# Substitutions in an antibody against a CheW-like domain

An aspartate in a loop, met by three positively charged antibody side chains in the starting model, marks this site on a CheW-like domain-containing protein from an Elusimicrobiota bacterium. All structures and outcomes here are computed predictions, and none has been confirmed by experiment.

Target sequence: MDWLMFGSFCVRFVCKGECFNVNWGEVLMLKQKTAGYVNKVVVLDTSTKWIYIGTLVEEDNSFFVLKEVDAFDVSDTALSKQEYVRMVKKDGVAPNRSKALVLKTIVTGITLVEDILI

Starting antibody Fv: VH: QVQLVQSGAEVKKPGASVKVSCKASGYNFKVYYMNWVRQAPGQGLEWMGWIKPYSGNTNYAQKVQGRVTMTADTSTSTAYMDLRSLRSDDTAVYYCARKTRPQPGRRRREMDVWGQGTTVTVSS VL: DIVMTQTPLSLSVTPGQPASISCKSSQSLVDDDGDSLLYWYLQKPGQPPQLLIYEASNRASGVPDRFSGSGSGTDFTLKISRVEAEDVGIYYCMQTLQPPYTFGQGTKVEIK

Modelled complex:
Amino acid sequence: MDWLMFGSFCVRFVCKGECFNVNWGEVLMLKQKTAGYVNKVVVLDTSTKWIYIGTLVEEDNSFFVLKEVDAFDVSDTALSKQEYVRMVKKDGVAPNRSKALVLKTIVTGITLVEDILI
Amino acid sequence: QVQLVQSGAEVKKPGASVKVSCKASGYNFKVYYMNWVRQAPGQGLEWMGWIKPYSGNTNYAQKVQGRVTMTADTSTSTAYMDLRSLRSDDTAVYYCARKTRPQPGRRRREMDVWGQGTTVTVSS
Amino acid sequence: DIVMTQTPLSLSVTPGQPASISCKSSQSLVDDDGDSLLYWYLQKPGQPPQLLIYEASNRASGVPDRFSGSGSGTDFTLKISRVEAEDVGIYYCMQTLQPPYTFGQGTKVEIK
């Protein structure tokens, strides 16, 4: 019976049959690039014509969970995308949804509103 | 609640100008198109144009091109329609109407909220 | 310009009876997402127009289920299953596929 060790246990790769120590702390650090974004207003660029702007509440394996969200169609609005995100930085979000779950598989980028250049 | 409140009725002579106001409340004025639609007595609805309130960009119907100016004041959330060189066939009720924003999964592009209308009478 | 043609232009209906209004566009109103950008409005006497149906077949909030819209492309129908006194007014179809936004001529619905 092969087994894995973390900290005081050994990790085994099946194809080579070797046991070595894996630093799970470094792996967790690489997987949590968005850790500082919680409770901040973010822009979610997507592979669709929609962007989502709202406060990041949490995330799971499949979804970003946002509150006080505006879904913005970059192709059919009274503002260009650039005008809209700059207006949001200056004036805040005008939400059209109190909560939204956005599938991570369609998200192509996440930006803090505070990081938008004027 | 979303509301559009227009200025009062106007009586004008041919050759004069009229400026109708439309005060918006209850929503973010900057992010919605504002349309102007008129209706002559006993006639149907005629679209005059729209303005993008934030940029000031406009699109006018050909019939009124050259005589109309649409403006917006984002600090007061008020849209204006100025129609010059009035003729008797400009006698109509003038409406402002907000165009809705699209939603994911459905492209809603209707005029969903209308002002109460402003009667403009052009007579000698 | 997209021409919108309504028939009939006037309709006199016995209360409780059905009514049907046709709207035809000079070109397809289907957008890139496959939606028909056709809208129905009711203008009651002395009031601004109010939205009844969006995207050909969807009832707006607060609109009774006796109103229904159907059709796609160029041919659209508004039906009122049982006309009531409060349904009196002028019905317009409208397109927003492209400027200039255009309306049908209107259909006046009256009670006999």
């Amino acid at each position: 019976m092969d087994w894995l060790m973390f900290g005081s246990f050994c990790v085994r790769f099946v194809c080579k049959g070797e046991c070595f120590n894996v630093n799970w702390g470094e792996v967790l650090m690489l997987k949590q690039k968005t850790a500082g974004y919680v409770n901040k207003v973010v822009v979610l660029d997507t592979s669709t014509k929609w962007i989502y702007i709202g406060t990041l509440v949490e995330e799971d394996n499949s979804f970003f969970v946002l509150k006080e969200v505006d879904a913005f169609d970059v192709s059919d609005t009274a503002l260009s995308k650039q005008e809209y995100v700059r207006m949001v930085k200056k004036d805040g979000v005008a939400p059209n949804r109190s909560k939204a779950l956005v599938l991570k598989t369609i998200v192509t980028g996440i930006t803090l509103v505070e990081d938008i250049l004027i | 609640q979303v509301q559009l409140v227009q200025s009062g009725a106007e009586v004008k002579k041919p050759g004069a100008s009229v400026k109708v106001s439309c005060k918006a409340s209850g929503y973010n004025f900057k992010v919605y198109y504002m349309n102007w639609v008129r209706q002559a007595p006993g006639q149907g609805l005629e679209w005059m144009g729209w303005i993008k309130p934030y940029s000031g960009n406009t699109n006018y119907a050909q019939k009124v091109q050259g005589r109309v100016t649409m403006t917006a004041d984002t600090s007061t959330s008020t849209a204006y329609m100025d129609l010059r060189s009035l003729r008797s066939d400009d006698t109509a009720v003038y409406y402002c109407a907000r165009k809705t924003r699209p939603q994911p999964g459905r492209r809603r592009r209707e005029m969903d909220v209308w002002g109460q209308g402003t009667t403009v009478t052009v007579s000698s | 310009d997209i021409v919108m043609t309504q028939t009939p232009l006037s309709l006199s209906v016995t209360p409780g009876q059905p009514a049907s209004i046709s709207c035809k566009s000079s070109q397809s109103l289907v957008d890139d997402d496959g939606d028909s950008l056709l809208y129905w409005y009711l203008q009651k006497p002395g009031q601004p127009p109010q939205l009844l149906i969006y995207e050909a077949s969807n009832r707006a909030s607060g609109v009774p289920d006796r109103f229904s819209g159907s059709g796609s492309g160029t041919d659209f129908t508004l039906k009122i299953s049982r006309v009531e006194a409060e349904d009196v007014g002028i019905y317009y179809c409208m397109q927003t596929l492209q400027p200039p936004y255009t309306f049908g001529q209107g259909t006046k619905v009256e009670i006999k």

Numbering is sequential along each chain, making that aspartate target Asp76. Each variant is built from, and compared with, the best design so far, called the template.

1. Heavy-chain Gln103 grazes target Trp50 and Arg97, while heavy-chain Arg109, also in CDR-H3, forms a salt bridge with target Asp76. What do Q103N and R109K do together? The variant comes out behind in the prediction and cannot be placed reliably on the target. Lysine keeps the charge, so arginine's reach and shape may matter, but the shorter amide at 103 could also be responsible.

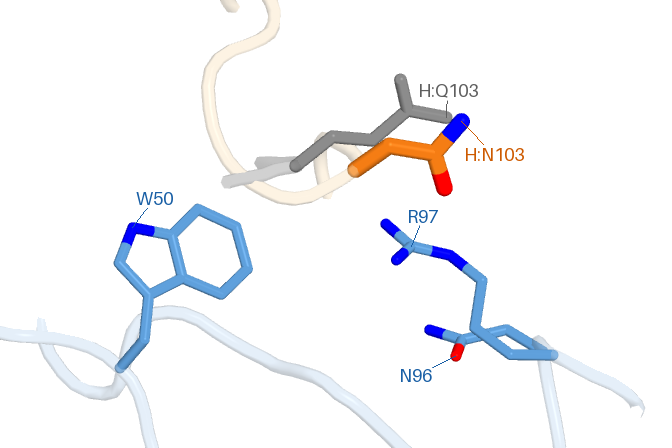
Heavy-chain Q103N is shown with the old side chain in gray, the new one in orange, and target Trp50, Asn96 and Arg97 in blue. These views use one predicted model apiece and draw its polar contacts as dashes; only those that persist from model to model count as bonds in the text.

2. Heavy-chain Val31 in CDR-H1 rests against target Leu79, Tyr84 and Met87. How does V31L fare? The modelled interface improves, and this variant becomes the template. Leucine keeps Tyr84 and Met87 but leaves Leu79, while heavy-chain Asn28 and Pro102 lose their packing against target Ala94 and Trp50, respectively. These contacts do not explain the gain, though the longer side chain may fit the hydrophobic patch more comfortably.

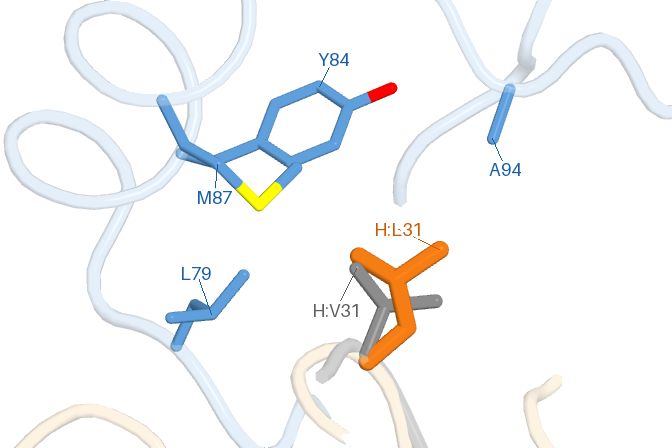
Heavy-chain V31L is shown with target Leu79, Tyr84, Met87 and Ala94.

3. Heavy-chain Lys52 in CDR-H2 lies against target Ala78. What follows from K52N? The variant is far inferior by the score and is dropped. No dependable pose emerges, so the cause is uncertain. Asparagine may be too short to reach the target loop, and it removes a positive charge near an acidic surface.

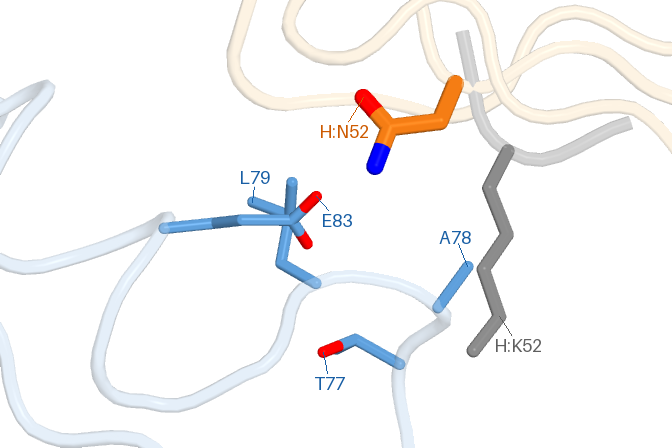
Heavy-chain K52N is shown with target Thr77, Ala78, Leu79 and Glu83.

4. Heavy-chain Asn28 in CDR-H1 now only brushes target Met87 and Ala94. What is the effect of a hydrophobic substitution, N28L? The prediction is about level, so the template stays. Leucine does settle against Ala94, but this contact apparently adds little.

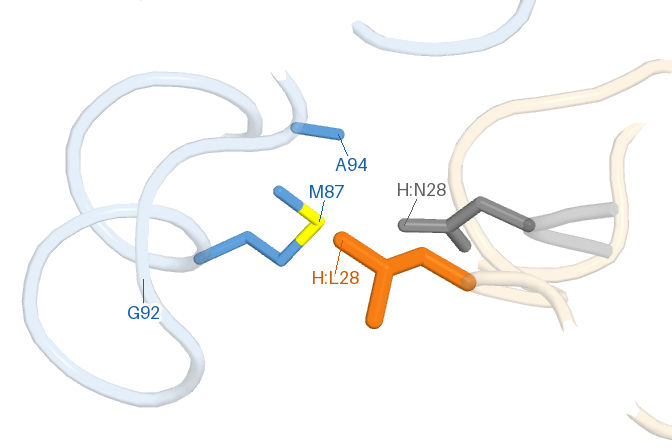
Heavy-chain N28L is shown with target Met87, Gly92 and Ala94.

5. Heavy-chain Tyr54 in CDR-H2 contacts target Leu79 and Glu83, and light-chain Asp32 in CDR-L1 forms a salt bridge with target Lys49. What happens with heavy-chain Y54W plus light-chain D32G? The modelled interface deteriorates sharply, leaving the antibody's position uncertain. The larger ring may crowd the target, while glycine removes a charge pair and may loosen its loop. Their effects cannot be separated.

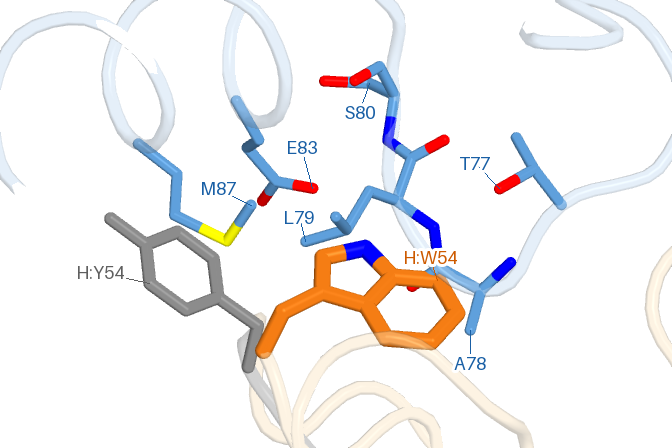
Heavy-chain Y54W, laid onto the template's pose, is shown with target Ala78, Leu79, Ser80 and Glu83.

6. Heavy-chain Tyr33 in CDR-H1 covers target Thr77 and Ala78 and hydrogen-bonds to the Thr77 backbone. Where does Y33H stand? It is roughly tied by the score and is not kept. Histidine covers the same residues without the hydrogen bond, suggesting that the ring matters more than the hydroxyl.

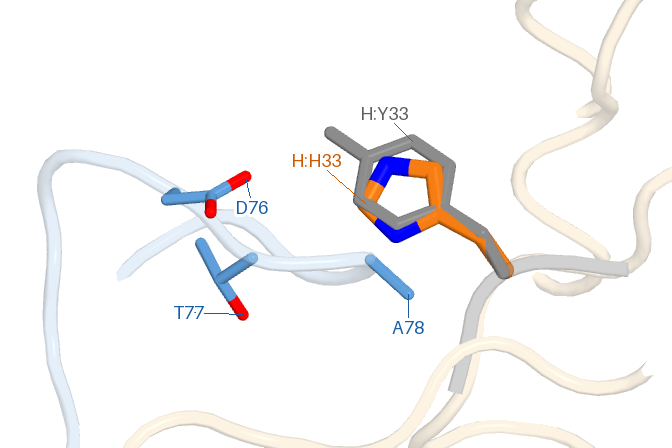
Heavy-chain Y33H is shown with target Asp76, Thr77 and Ala78.

7. Heavy-chain Tyr33 touches target Thr77 and shares target Ala78 with heavy-chain Lys52. What if Y33R and K52N move the positive charge from one position to the other? The pair is computed to be strongly unfavorable, and no trustworthy contacts can be read. K52N alone causes a large loss, so this says little about arginine at 33.

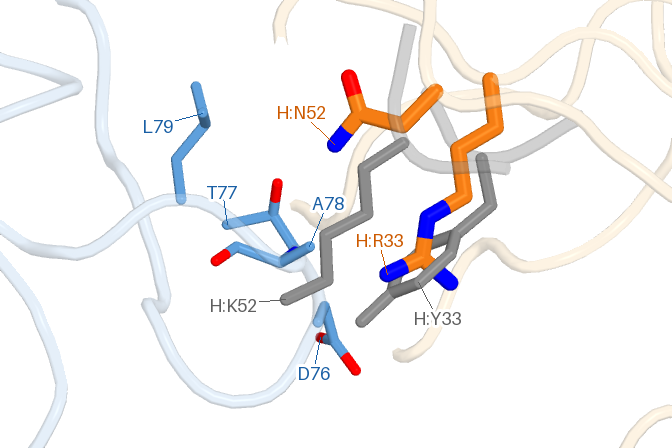
Heavy-chain Y33R and K52N are shown with target Asp76, Thr77, Ala78 and Leu79.

8. Heavy-chain Arg107 in CDR-H3 pairs with target Asp73 but sits near the like charge of target Lys49. How does R107S perform alongside heavy-chain K52N, which replaces the lysine against target Ala78? The variant falls far behind in the prediction, with no settled pose. Any relief from repulsion seems too small to offset losing the lysine and the Asp73 salt bridge.

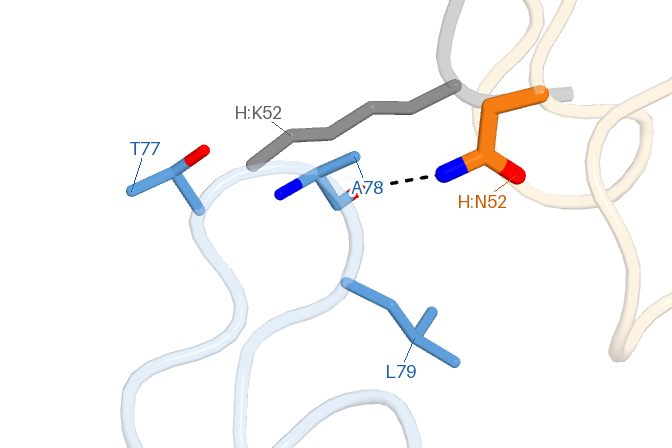
Heavy-chain K52N is shown with target Thr77, Ala78 and Leu79.

9. Heavy-chain Lys30 in CDR-H1 lies along target Met87 and pairs with target Asp91, while heavy-chain Tyr33 holds target Thr77 and Ala78. What comes of K30T with Y33F? The variant is superior by the score, and both substitutions enter the template. Threonine loses the salt bridge and only skims the target. Phenylalanine keeps the ring contacts, and heavy-chain Lys52 now hydrogen-bonds to the Thr77 backbone. Removing the hydroxyl may make room for that lysine, although neither substitution is tested alone.

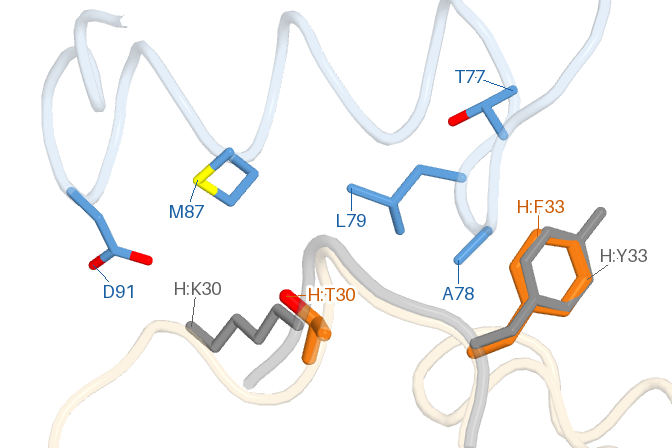
Heavy-chain Y33F and K30T are shown with target Thr77, Ala78, Leu79, Met87 and Asp91.

10. Heavy-chain Gln103 lightly touches target Trp50, and heavy-chain Arg107 still pairs with target Asp73 near Lys49. How does the site respond to Q103I and R107W? The modelled interface deteriorates greatly, and the complex has no reliable arrangement. Hydrophobic bulk may suit this charged region poorly, or the branched isoleucine may distort CDR-H3.

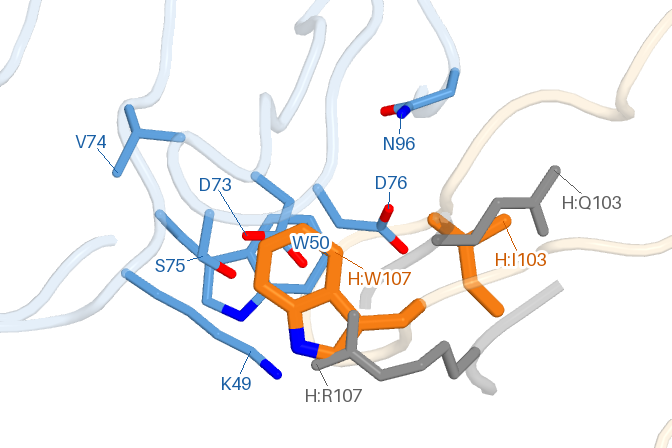
Heavy-chain R107W and Q103I, laid onto the template's pose, are shown with target Lys49, Trp50, Asp73, Asp76 and Asn96.

11. Heavy-chain Thr30 skims target Ala78, Leu79 and Met87, and heavy-chain Lys99 in CDR-H3 forms a salt bridge with target Asp76. What is the net effect of T30K and K99H? The combination is computed to be unfavorable and is discarded. Lys30 regains target Asp91, but His99 makes no lasting contact, and heavy-chain Lys52 loses its hydrogen bond. Heavy-chain Arg108 takes up Asp76 and replaces heavy-chain Arg107 near target Lys49. The lost Lys99 bridge is a plausible cause, though the return of Lys30 may contribute.

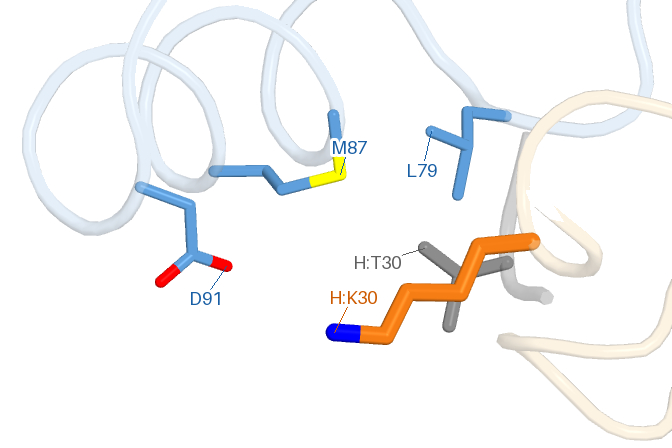
Heavy-chain T30K is shown with target Leu79, Met87 and Asp91.

12. Heavy-chain Phe33 covers target Thr77 and Ala78, while heavy-chain Lys52 bonds to the backbone of the first and leans on the second. What do F33R and K52N produce? The variant is far inferior by the score, and its placement is unresolved. As with every earlier K52N variant, losing the lysine is probably enough to explain the result.

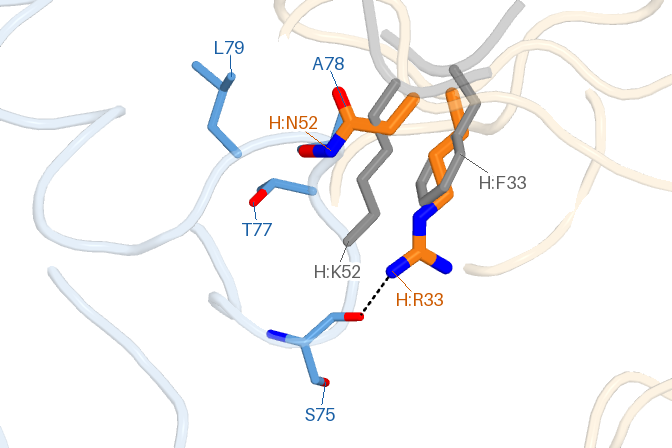
Heavy-chain F33R and K52N are shown with target Ser75, Thr77, Ala78 and Leu79.

13. Heavy-chain Thr30 scarcely reaches target Ala78, Leu79 and Met87, and heavy-chain Arg106 in CDR-H3 has no consistent target partner. How do T30R and R106E compare with the template? The variant comes out ahead in the prediction, and both are carried forward. Arg30 lies along Met87 and forms a salt bridge with target Asp91, while Glu106 remains unengaged. The arginine offers the visible explanation, but reversing a charge in the arginine-rich loop could help indirectly.

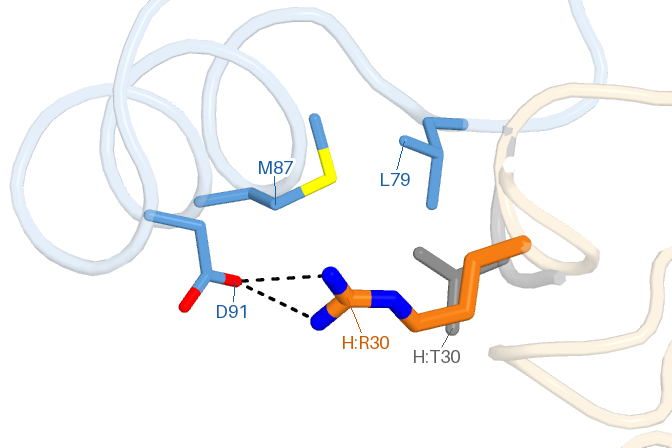
Heavy-chain T30R is shown with target Leu79, Met87 and Asp91.

14. Heavy-chain Tyr54 rests on target Leu79 and Glu83. What does Y54N change? The substitution is computed to be about neutral, and the template keeps tyrosine. Asparagine still meets Leu79 and hydrogen-bonds to Glu83, which may compensate for the missing ring.

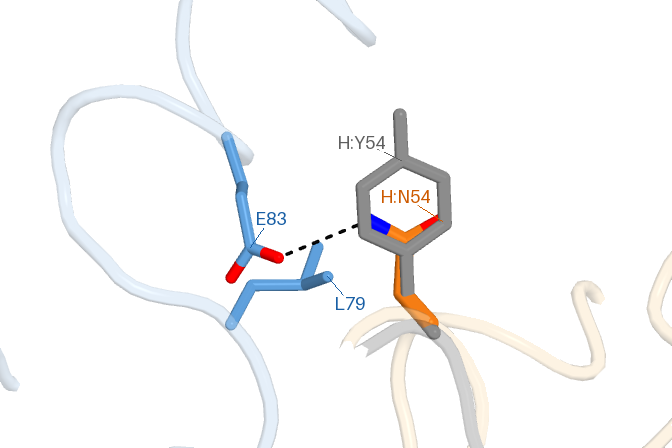
Heavy-chain Y54N is shown with target Leu79 and Glu83.

15. Heavy-chain Arg30 engages target Met87 and Asp91. Heavy-chain Pro104 in CDR-H3 nestles among target Trp50, Tyr52, Ala71 and Arg97, its backbone hydrogen-bonded to that arginine. What results from R30K with P104Q? The modelled interface deteriorates. Lys30 only brushes target Ala78 and Leu79, and Gln104 retains just a faint contact with Arg97. Proline probably both fills the aromatic pocket and shapes the loop, but the loss cannot be assigned to one substitution.

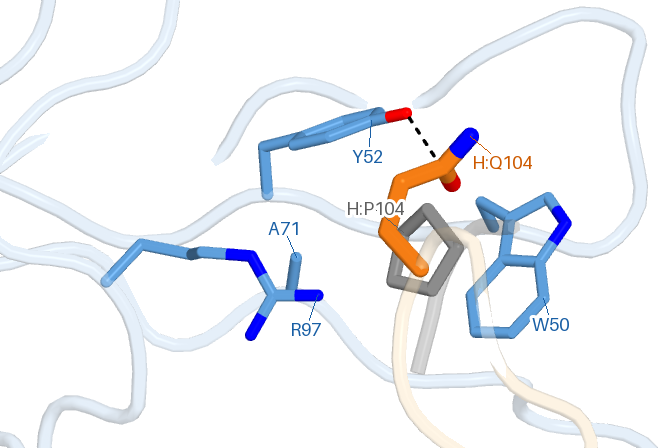
Heavy-chain P104Q is shown with target Trp50, Tyr52, Ala71 and Arg97.

The best design is variant 13, which differs from the start by heavy-chain K30R, V31L, Y33F and R106E. It comes out far ahead of the starting antibody in the prediction, and its interface is modelled with moderate confidence.

Final sequence: VH: QVQLVQSGAEVKKPGASVKVSCKASGYNFRLYFMNWVRQAPGQGLEWMGWIKPYSGNTNYAQKVQGRVTMTADTSTSTAYMDLRSLRSDDTAVYYCARKTRPQPGERRREMDVWGQGTTVTVSS VL: DIVMTQTPLSLSVTPGQPASISCKSSQSLVDDDGDSLLYWYLQKPGQPPQLLIYEASNRASGVPDRFSGSGSGTDFTLKISRVEAEDVGIYYCMQTLQPPYTFGQGTKVEIK

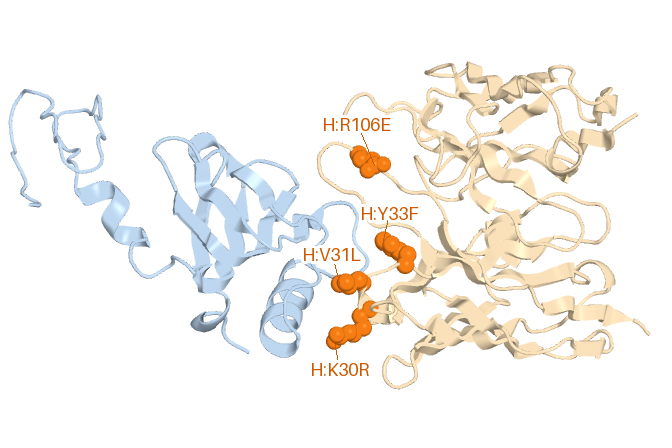
The final complex is shown with the target in pale blue, the antibody in pale orange, and side chains that differ from the start as orange spheres.

The predictions favor a binder that grips the target's Thr77 and Ala78 with heavy-chain Lys52 and a ring at heavy-chain 33, which needs no hydroxyl. Against the helix bearing target Tyr84 and Met87, they favor leucine at heavy-chain 31, the only gain traced to a single substitution. Arginine at heavy-chain 30 reaches target Asp91 and is favored together with heavy-chain Glu106, although that salt bridge is not essential. Heavy-chain 28 tolerates leucine, and 54 tolerates asparagine.

In CDR-H3, the favored design keeps heavy-chain Pro102 and Pro104 against target Trp50, heavy-chain Lys99 and Arg109 on target Asp76, and heavy-chain Arg101 on target Asp70. Light-chain Asp33 pairs with target Lys49. The clearest substitution to avoid is heavy-chain K52N. On the weaker evidence of paired substitutions, the predictions also discourage tryptophan at heavy-chain 54 or 107, glycine at light-chain 32, and replacing heavy-chain Lys99, Pro104 or Arg109.